# Side-chain replacements in a nanobody against a Nonlabens HPt domain

The target is an HPt domain-containing protein from Nonlabens.

Target sequence: MKKMTYDLSQIKNISDNDPDFIKMMVDTFVKEMPVDLERLAAAVVEEDRVNVHRFAHKMKPSLELFGLKSHEHAHNLEIWGKEDIQKDINEDFMILHQELENTLIELKRDF

Starting nanobody, numbered sequentially like the target: DVQLVESGGGLVQPGGSLRLSCAASESISSVDLLAWYRQGPGEQRELVAVITESGNTLYADSVKGRFTISRDNAKNMVYLLMSNLRPEDTAVYYCNRFLSEPWGQGTQVTVSS

All structures and outcomes here are computational predictions, not measurements.

## CDR3 and the neighbouring loops

The starting nanobody served as the reference for round 1, which made Ser54→Arg in CDR2 and Leu99→Phe in CDR3. Ser54 had hydrogen-bonded to target Glu46, and Leu99 had rested on target Leu37 and Glu101. Predicted binding went up, and this design became the reference. Arg54 formed a salt bridge with Glu46, while Phe99 extended its reach to target Pro34, His97, Leu100 and Leu104. Either the charge pairing or the wider nonpolar contact could have helped.

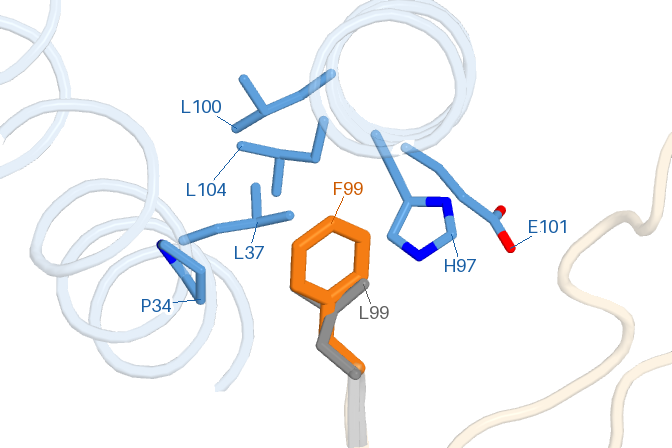
Leu99→Phe beside target Pro34, Leu37, His97 and Leu104, with the old side chain gray, the new one orange and target residues blue. Only one of the repeated predictions is pictured each time, with dashes for its possible hydrogen bonds; the text goes by what most predictions agree on, which may be fewer bonds.

Round 2 added hydroxyls through Phe98→Tyr and Phe99→Tyr. Binder Phe98 had lain against target Leu37, Glu38, Ala41, Phe93 and His97, next to the patch under Phe99. The variant was predicted to bind much like the reference, which was kept. Tyr98 gained a hydrogen bond to His97, but Tyr99 lost Leu37, His97 and Leu100, so the effects may have cancelled.

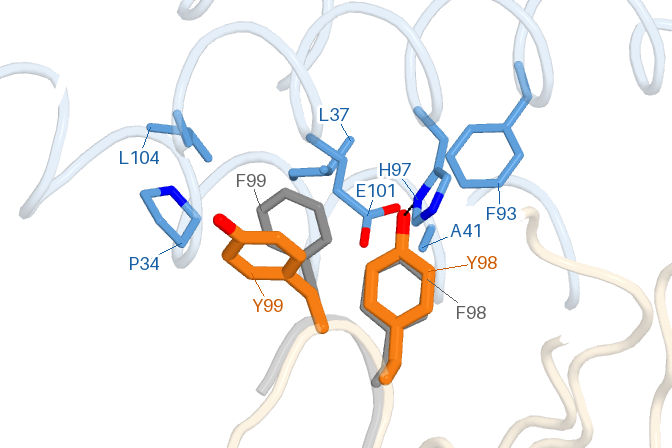
Phe98→Tyr and Phe99→Tyr near target Leu37, Phe93, His97 and Leu104.

Round 3 combined Leu33→Phe in CDR1 with Phe98→Gly. Leu33 had covered target Glu38, Ala41 and Ala42, overlapping the footprint of Phe98. The prediction was for greatly weakened binding. Phe33 no longer reached Ala42, and Gly98 made no lasting contact. Altering both residues probably left this stretch of helix poorly covered.

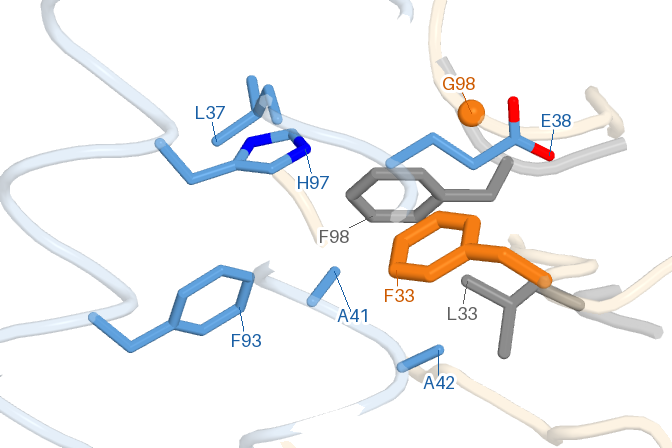
Leu33→Phe and Phe98→Gly near target Leu37, Glu38, Ala41 and Ala42.

Round 4 made Asp32→Pro in CDR1 and Phe99→Leu. Asp32 had only grazed target Ala42, whereas Phe99 had spread from target Pro34 to Leu104. Swapped into the reference, the pair boosted predicted binding and was carried forward. Pro32 had no stable contact, and Leu99 kept only target His97 and Glu101, but the binder's framework Tyr37 now hydrogen-bonded to that histidine and leaned on that glutamate. Proline may have stiffened CDR1, or the smaller leucine may have let the framework settle closer.

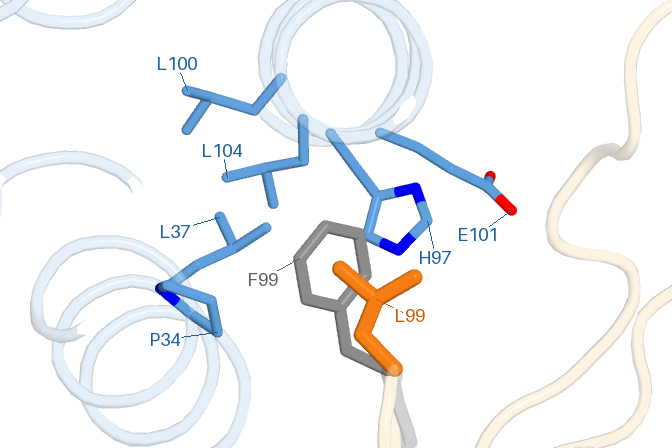
Phe99→Leu among target Pro34, Leu37, His97, Glu101 and Leu104.

Round 5 paired Arg54→His with Phe98→Gly, replacing the salt-bridge partner of target Glu46 and the ring over target Leu37, Glu38, Ala41 and His97. As far as predicted binding went, the pair was neutral, and the reference stayed. His54 hydrogen-bonded to Glu46. Gly98 again lacked contacts, but binder Arg97 paired with Glu38 and binder Leu99 reached Leu37, perhaps compensating. The ring at 98 thus seemed dispensable here, which cast suspicion on Phe33 in round 3, although the backgrounds differed.

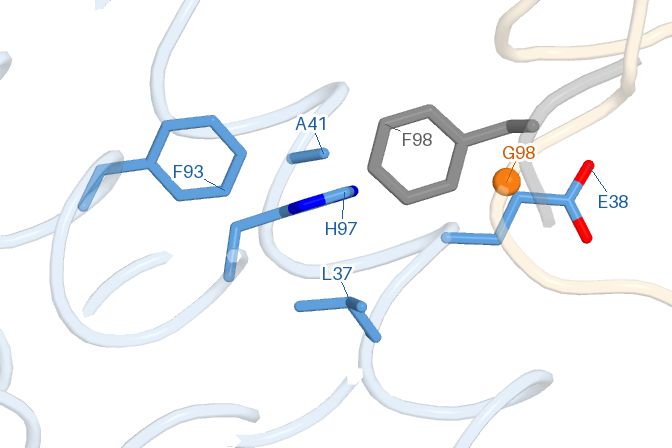
Phe98→Gly opposite target Leu37, Glu38, Ala41 and His97.

Round 6 made only Leu99→Thr, at the residue touching target His97 and Glu101. Predicted binding went down. Thr99 touched just target Leu37, while binder Tyr37 lost its hydrogen bond and its packing on target Glu101. A short, polar side chain probably could not support the neighbouring framework contacts.

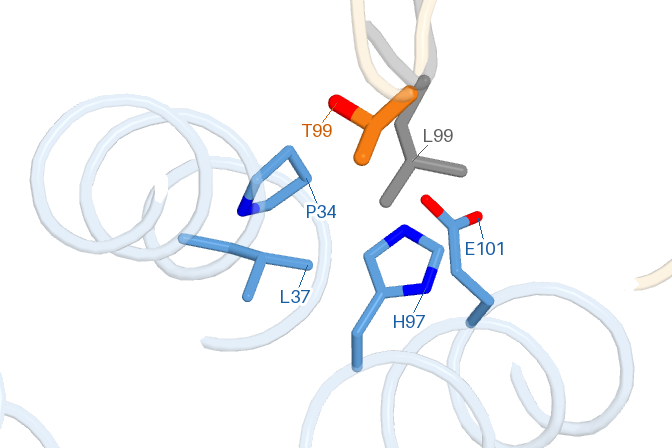
Leu99→Thr near target Leu37, His97 and Glu101.

Round 7 introduced Thr52→His in CDR2 and Leu99→His. Thr52 had sat on target Val45 and hydrogen-bonded to target Glu46, while Leu99 had met target His97 and Glu101. This variant was predicted to bind far more loosely. His52 kept the hydrogen bond but traded Val45 for target Ala42. His99 found no consistent partner, and the same binder Tyr37 contacts vanished. Lost nonpolar packing at either site could have been responsible.

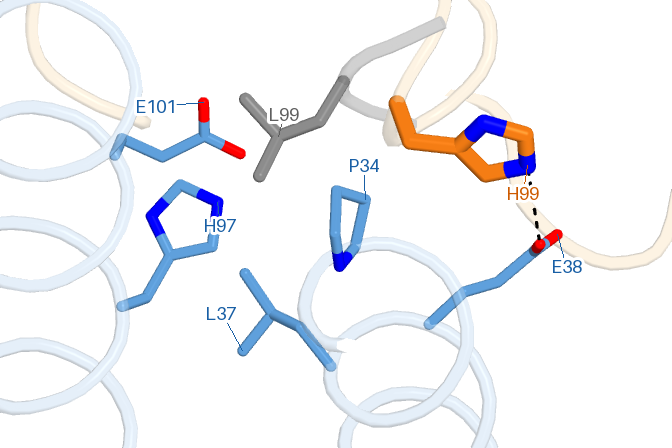
Leu99→His near target Leu37, His97 and Glu101.

Round 8 made Phe98→Ile alone, replacing the ring against target Leu37, Glu38, Ala41 and His97. The prediction was for improved binding, and the variant became the reference. Ile98 gave up only His97, while binder Arg97 gained a salt bridge to Glu38 and binder Leu99 reached Leu37. Both gains had also appeared with glycine in round 5. Isoleucine plausibly made similar room for its neighbours while retaining packing of its own.

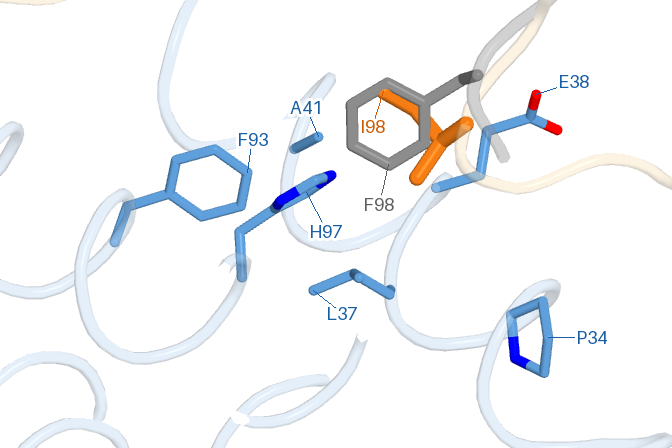
Phe98→Ile against target Leu37, Glu38, Ala41 and His97.

## Around target Glu38

Round 9 combined Leu33→Gly with Arg97→Asn. Leu33 had covered target Glu38, Ala41 and Ala42, and Arg97 had supplied the salt bridge to Glu38. Together, the replacements severely impaired predicted binding. Both new residues merely brushed Glu38. Nonpolar cover and a charge pair disappeared at once, so their shares of the loss could not be separated.

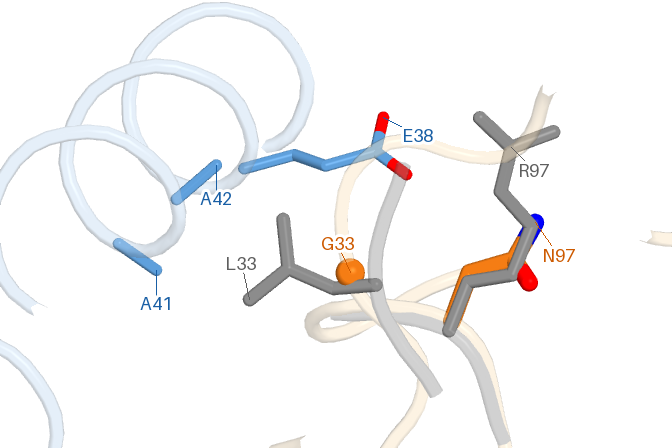
Leu33→Gly and Arg97→Asn facing target Glu38, Ala41 and Ala42.

Round 10 made Leu33→Ile and Ile98→Val. Both old residues had touched target Glu38 and Ala41, with Leu33 also on Ala42 and Ile98 on Leu37. For predicted binding, the pair was neutral, leaving the reference in place. Ile33 kept all of leucine's partners, and Val98 lost only Ala41. This surface seemed to tolerate modest changes among branched aliphatic side chains.

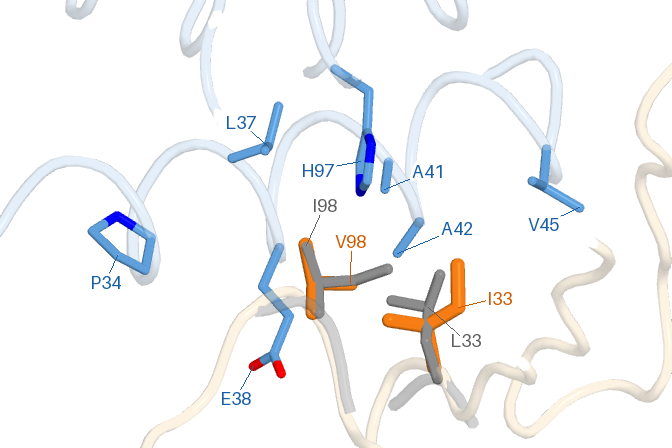
Leu33→Ile and Ile98→Val against target Leu37, Glu38, Ala41 and Ala42.

Round 11 joined Arg54→His to Leu99→Arg. Arg54 had paired with target Glu46, and Leu99 had nestled against target Leu37, His97 and Glu101. Predicted binding fell sharply. His54 hydrogen-bonded to Glu46, while Arg99 abandoned leucine's patch for a salt bridge with target Glu38. Because His54 had been tolerated in round 5, Arg99 was the likelier cause: a new charge pair apparently did not make up for the lost packing.

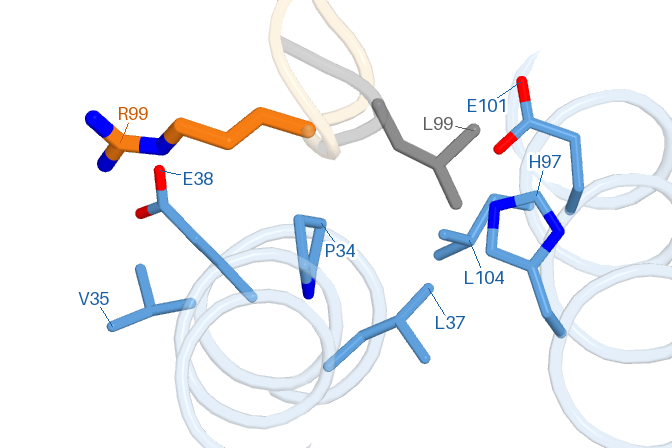
Leu99→Arg near target Leu37, Glu38, His97 and Glu101.

## CDR2 and the surface around target Val45

Round 12 made Leu33→Met and Leu58→Pro. Leu33 had lain on target Glu38, Ala41 and Ala42, and Leu58 in CDR2 on target Val45, Asn90 and Met94. The variant was predicted to bind far more loosely. No reliable bound arrangement emerged, so contacts could not explain the result. Proline lacks a backbone amide hydrogen and may have distorted the strand at 58, but Met33 could not be ruled out.

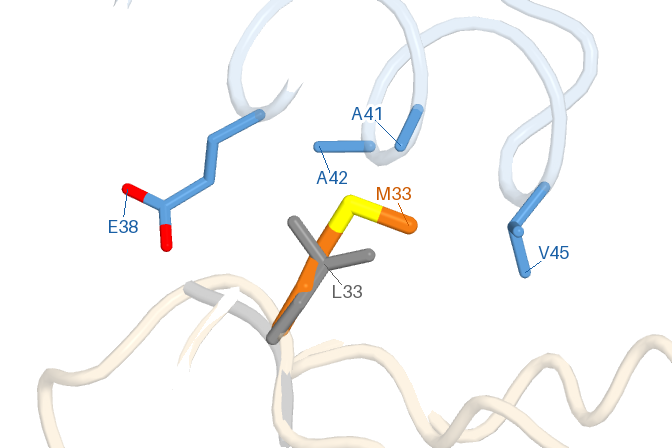
Leu33→Met, with the variant superimposed on the earlier design's pose, near target Glu38, Ala41 and Ala42.

Round 13 paired Leu58→Trp with Leu99→Ser. The leucines had occupied separate target patches, one at Val45, Asn90 and Met94 and the other at Leu37, His97 and Glu101. The prediction was for much weaker binding. Trp58 lost Asn90, and Ser99 offered only a hydrogen bond to target Glu101. Binder Arg45 also lost its backbone hydrogen bond to target Gln98, suggesting that the added bulk, the lost packing or both had shifted the nanobody.

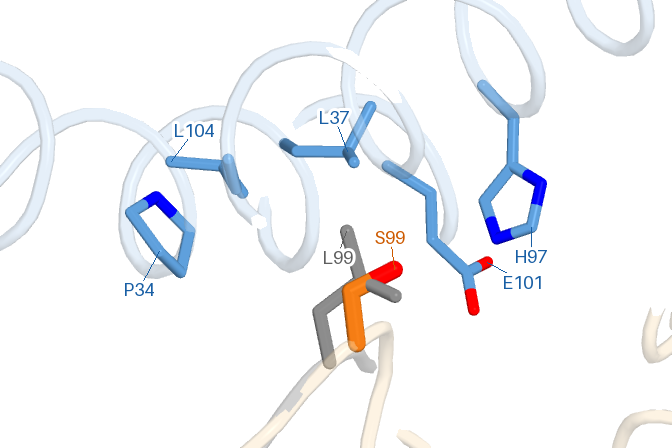
Leu99→Ser near target Leu37, His97 and Glu101.

Round 14 made Asn56→Val and Leu58→Phe. Asn56 had hydrogen-bonded to target Glu46, beside the patch under Leu58. In the reference background, these replacements strongly impaired predicted binding. Val56 touched target Val45 and Glu46 but could not supply that hydrogen bond. Phe58 kept leucine's partners, yet binder Arg45 again lost its bond to target Gln98. The missing polar partner or the larger ring may have unsettled the fit.

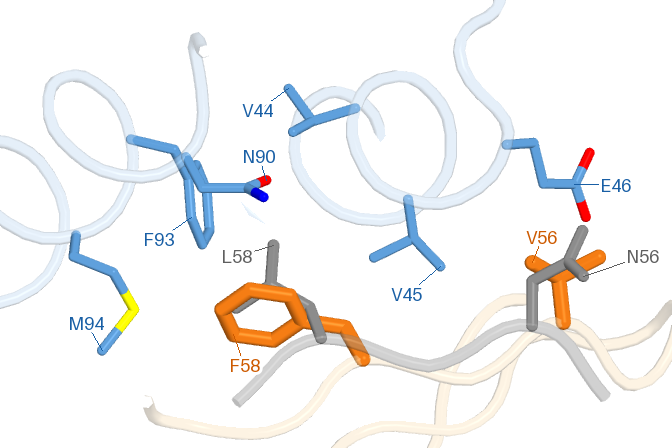
Asn56→Val and Leu58→Phe near target Val45, Glu46, Asn90 and Met94.

Round 15 combined Leu58→Lys with Ile98→Leu. Leu58 had spanned target Val45, Asn90 and Met94, and Ile98 had met target Leu37, Glu38 and Ala41. For predicted binding, the pair was highly detrimental. Lys58 retained only Val45, while Leu98 exchanged Ala41 for target His97. Given the tolerance seen at 98, a charge on the largely nonpolar patch at 58 was the more plausible cause.

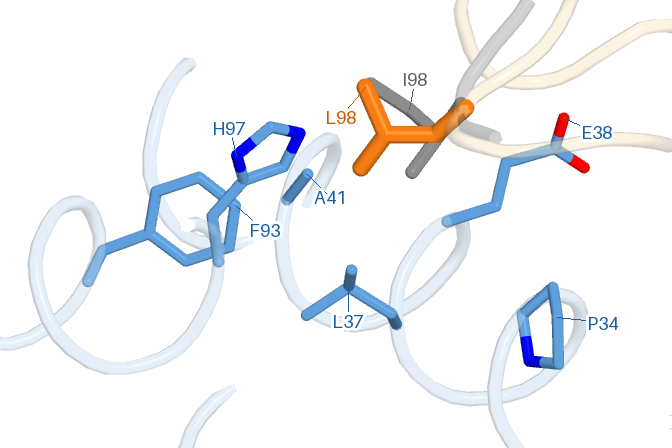
Ile98→Leu near target Leu37, Glu38, Ala41 and His97.

Round 16 made Leu58→Asn alone, replacing the contact with target Val45, Asn90 and Met94 by a polar group of similar size. Predicted binding dropped. Asn58 hydrogen-bonded to Asn90 but left Val45 and Met94. This isolated replacement suggested that leucine's nonpolar fit was worth more than the hydrogen bond.

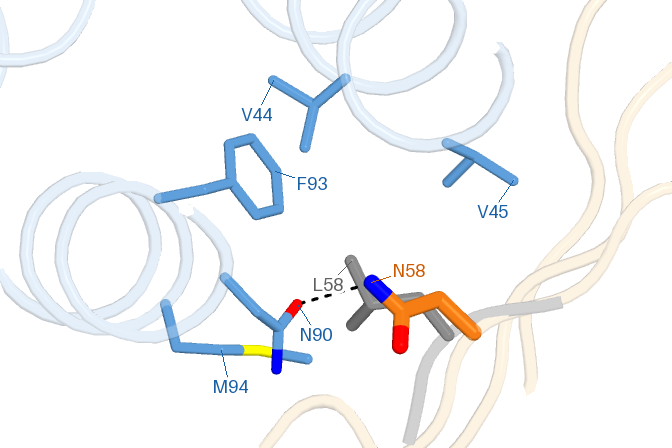
Leu58→Asn beside target Val45, Asn90 and Met94.

Round 17 made Thr57→Tyr and Leu99→Phe. Thr57 had only skimmed target Val45, while Leu99 had sat on target Leu37, His97 and Glu101. The variant was predicted to bind much more loosely. Tyr57 remained peripheral, and Phe99 added target Pro34 and Leu104, but binder Ile98 lost Leu37 and binder Leu33 lost target Glu38. Phe99 had been part of a gain in round 1, so either it suited these new neighbours less well or Tyr57 disturbed CDR2. The contacts did not settle which.

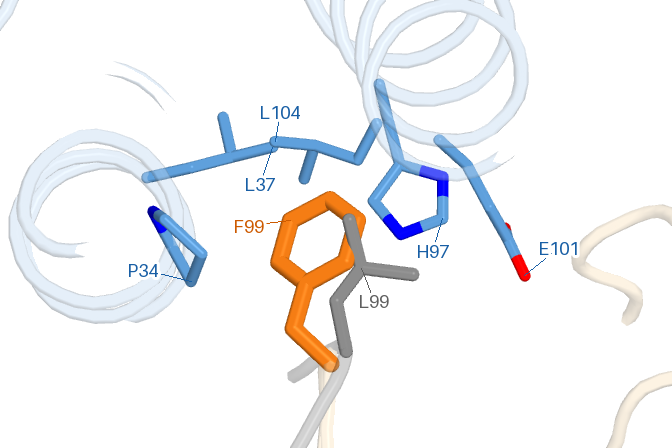
Leu99→Phe near target Pro34, Leu37, His97, Glu101 and Leu104.

## The complete interface

The best design came from round 8 and carried Asp32→Pro, Ser54→Arg and Phe98→Ile, with position 99 back at leucine. Its interface was modelled with confidence, and its predicted binding was far better than that of the starting nanobody.

Final sequence: DVQLVESGGGLVQPGGSLRLSCAASESISSVPLLAWYRQGPGEQRELVAVITERGNTLYADSVKGRFTISRDNAKNMVYLLMSNLRPEDTAVYYCNRILSEPWGQGTQVTVSS

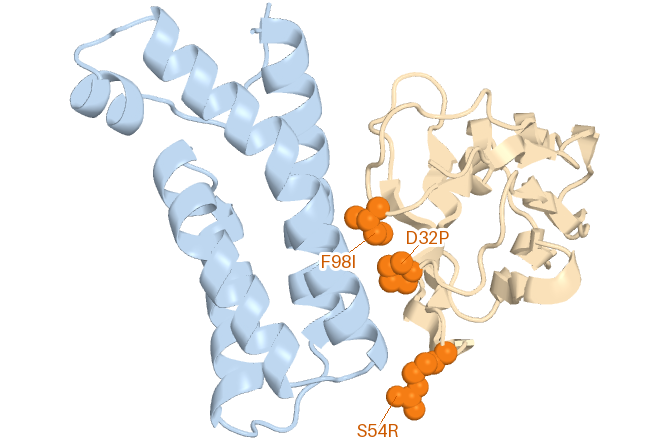
The final complex, with the target pale blue, the binder pale orange and side chains that differ from the start as orange spheres.

Against this helical surface, the predictions favored medium-sized aliphatic side chains: binder Leu33 over target Ala41 and Ala42, Leu58 on target Val45 and Met94, and Ile98 and Leu99 around target Leu37. Isoleucine at 33 and valine at 98 were tolerated together.

The favored design also gave the target's glutamates polar or positive partners. Binder Thr52, Arg54 and Asn56 surrounded target Glu46, and binder Arg97 paired with target Glu38. In the framework, binder Arg45 paired with target Glu101, and binder Tyr37 hydrogen-bonded to target His97.

The predictions argued against short polar or charged side chains at binder positions 58 and 99, even when they formed new hydrogen bonds or salt bridges. With less certainty, since these came in pairs of replacements, they also disfavored proline or aromatic rings at 58, glycine or phenylalanine at 33, and giving up Thr52, Asn56 or Arg97.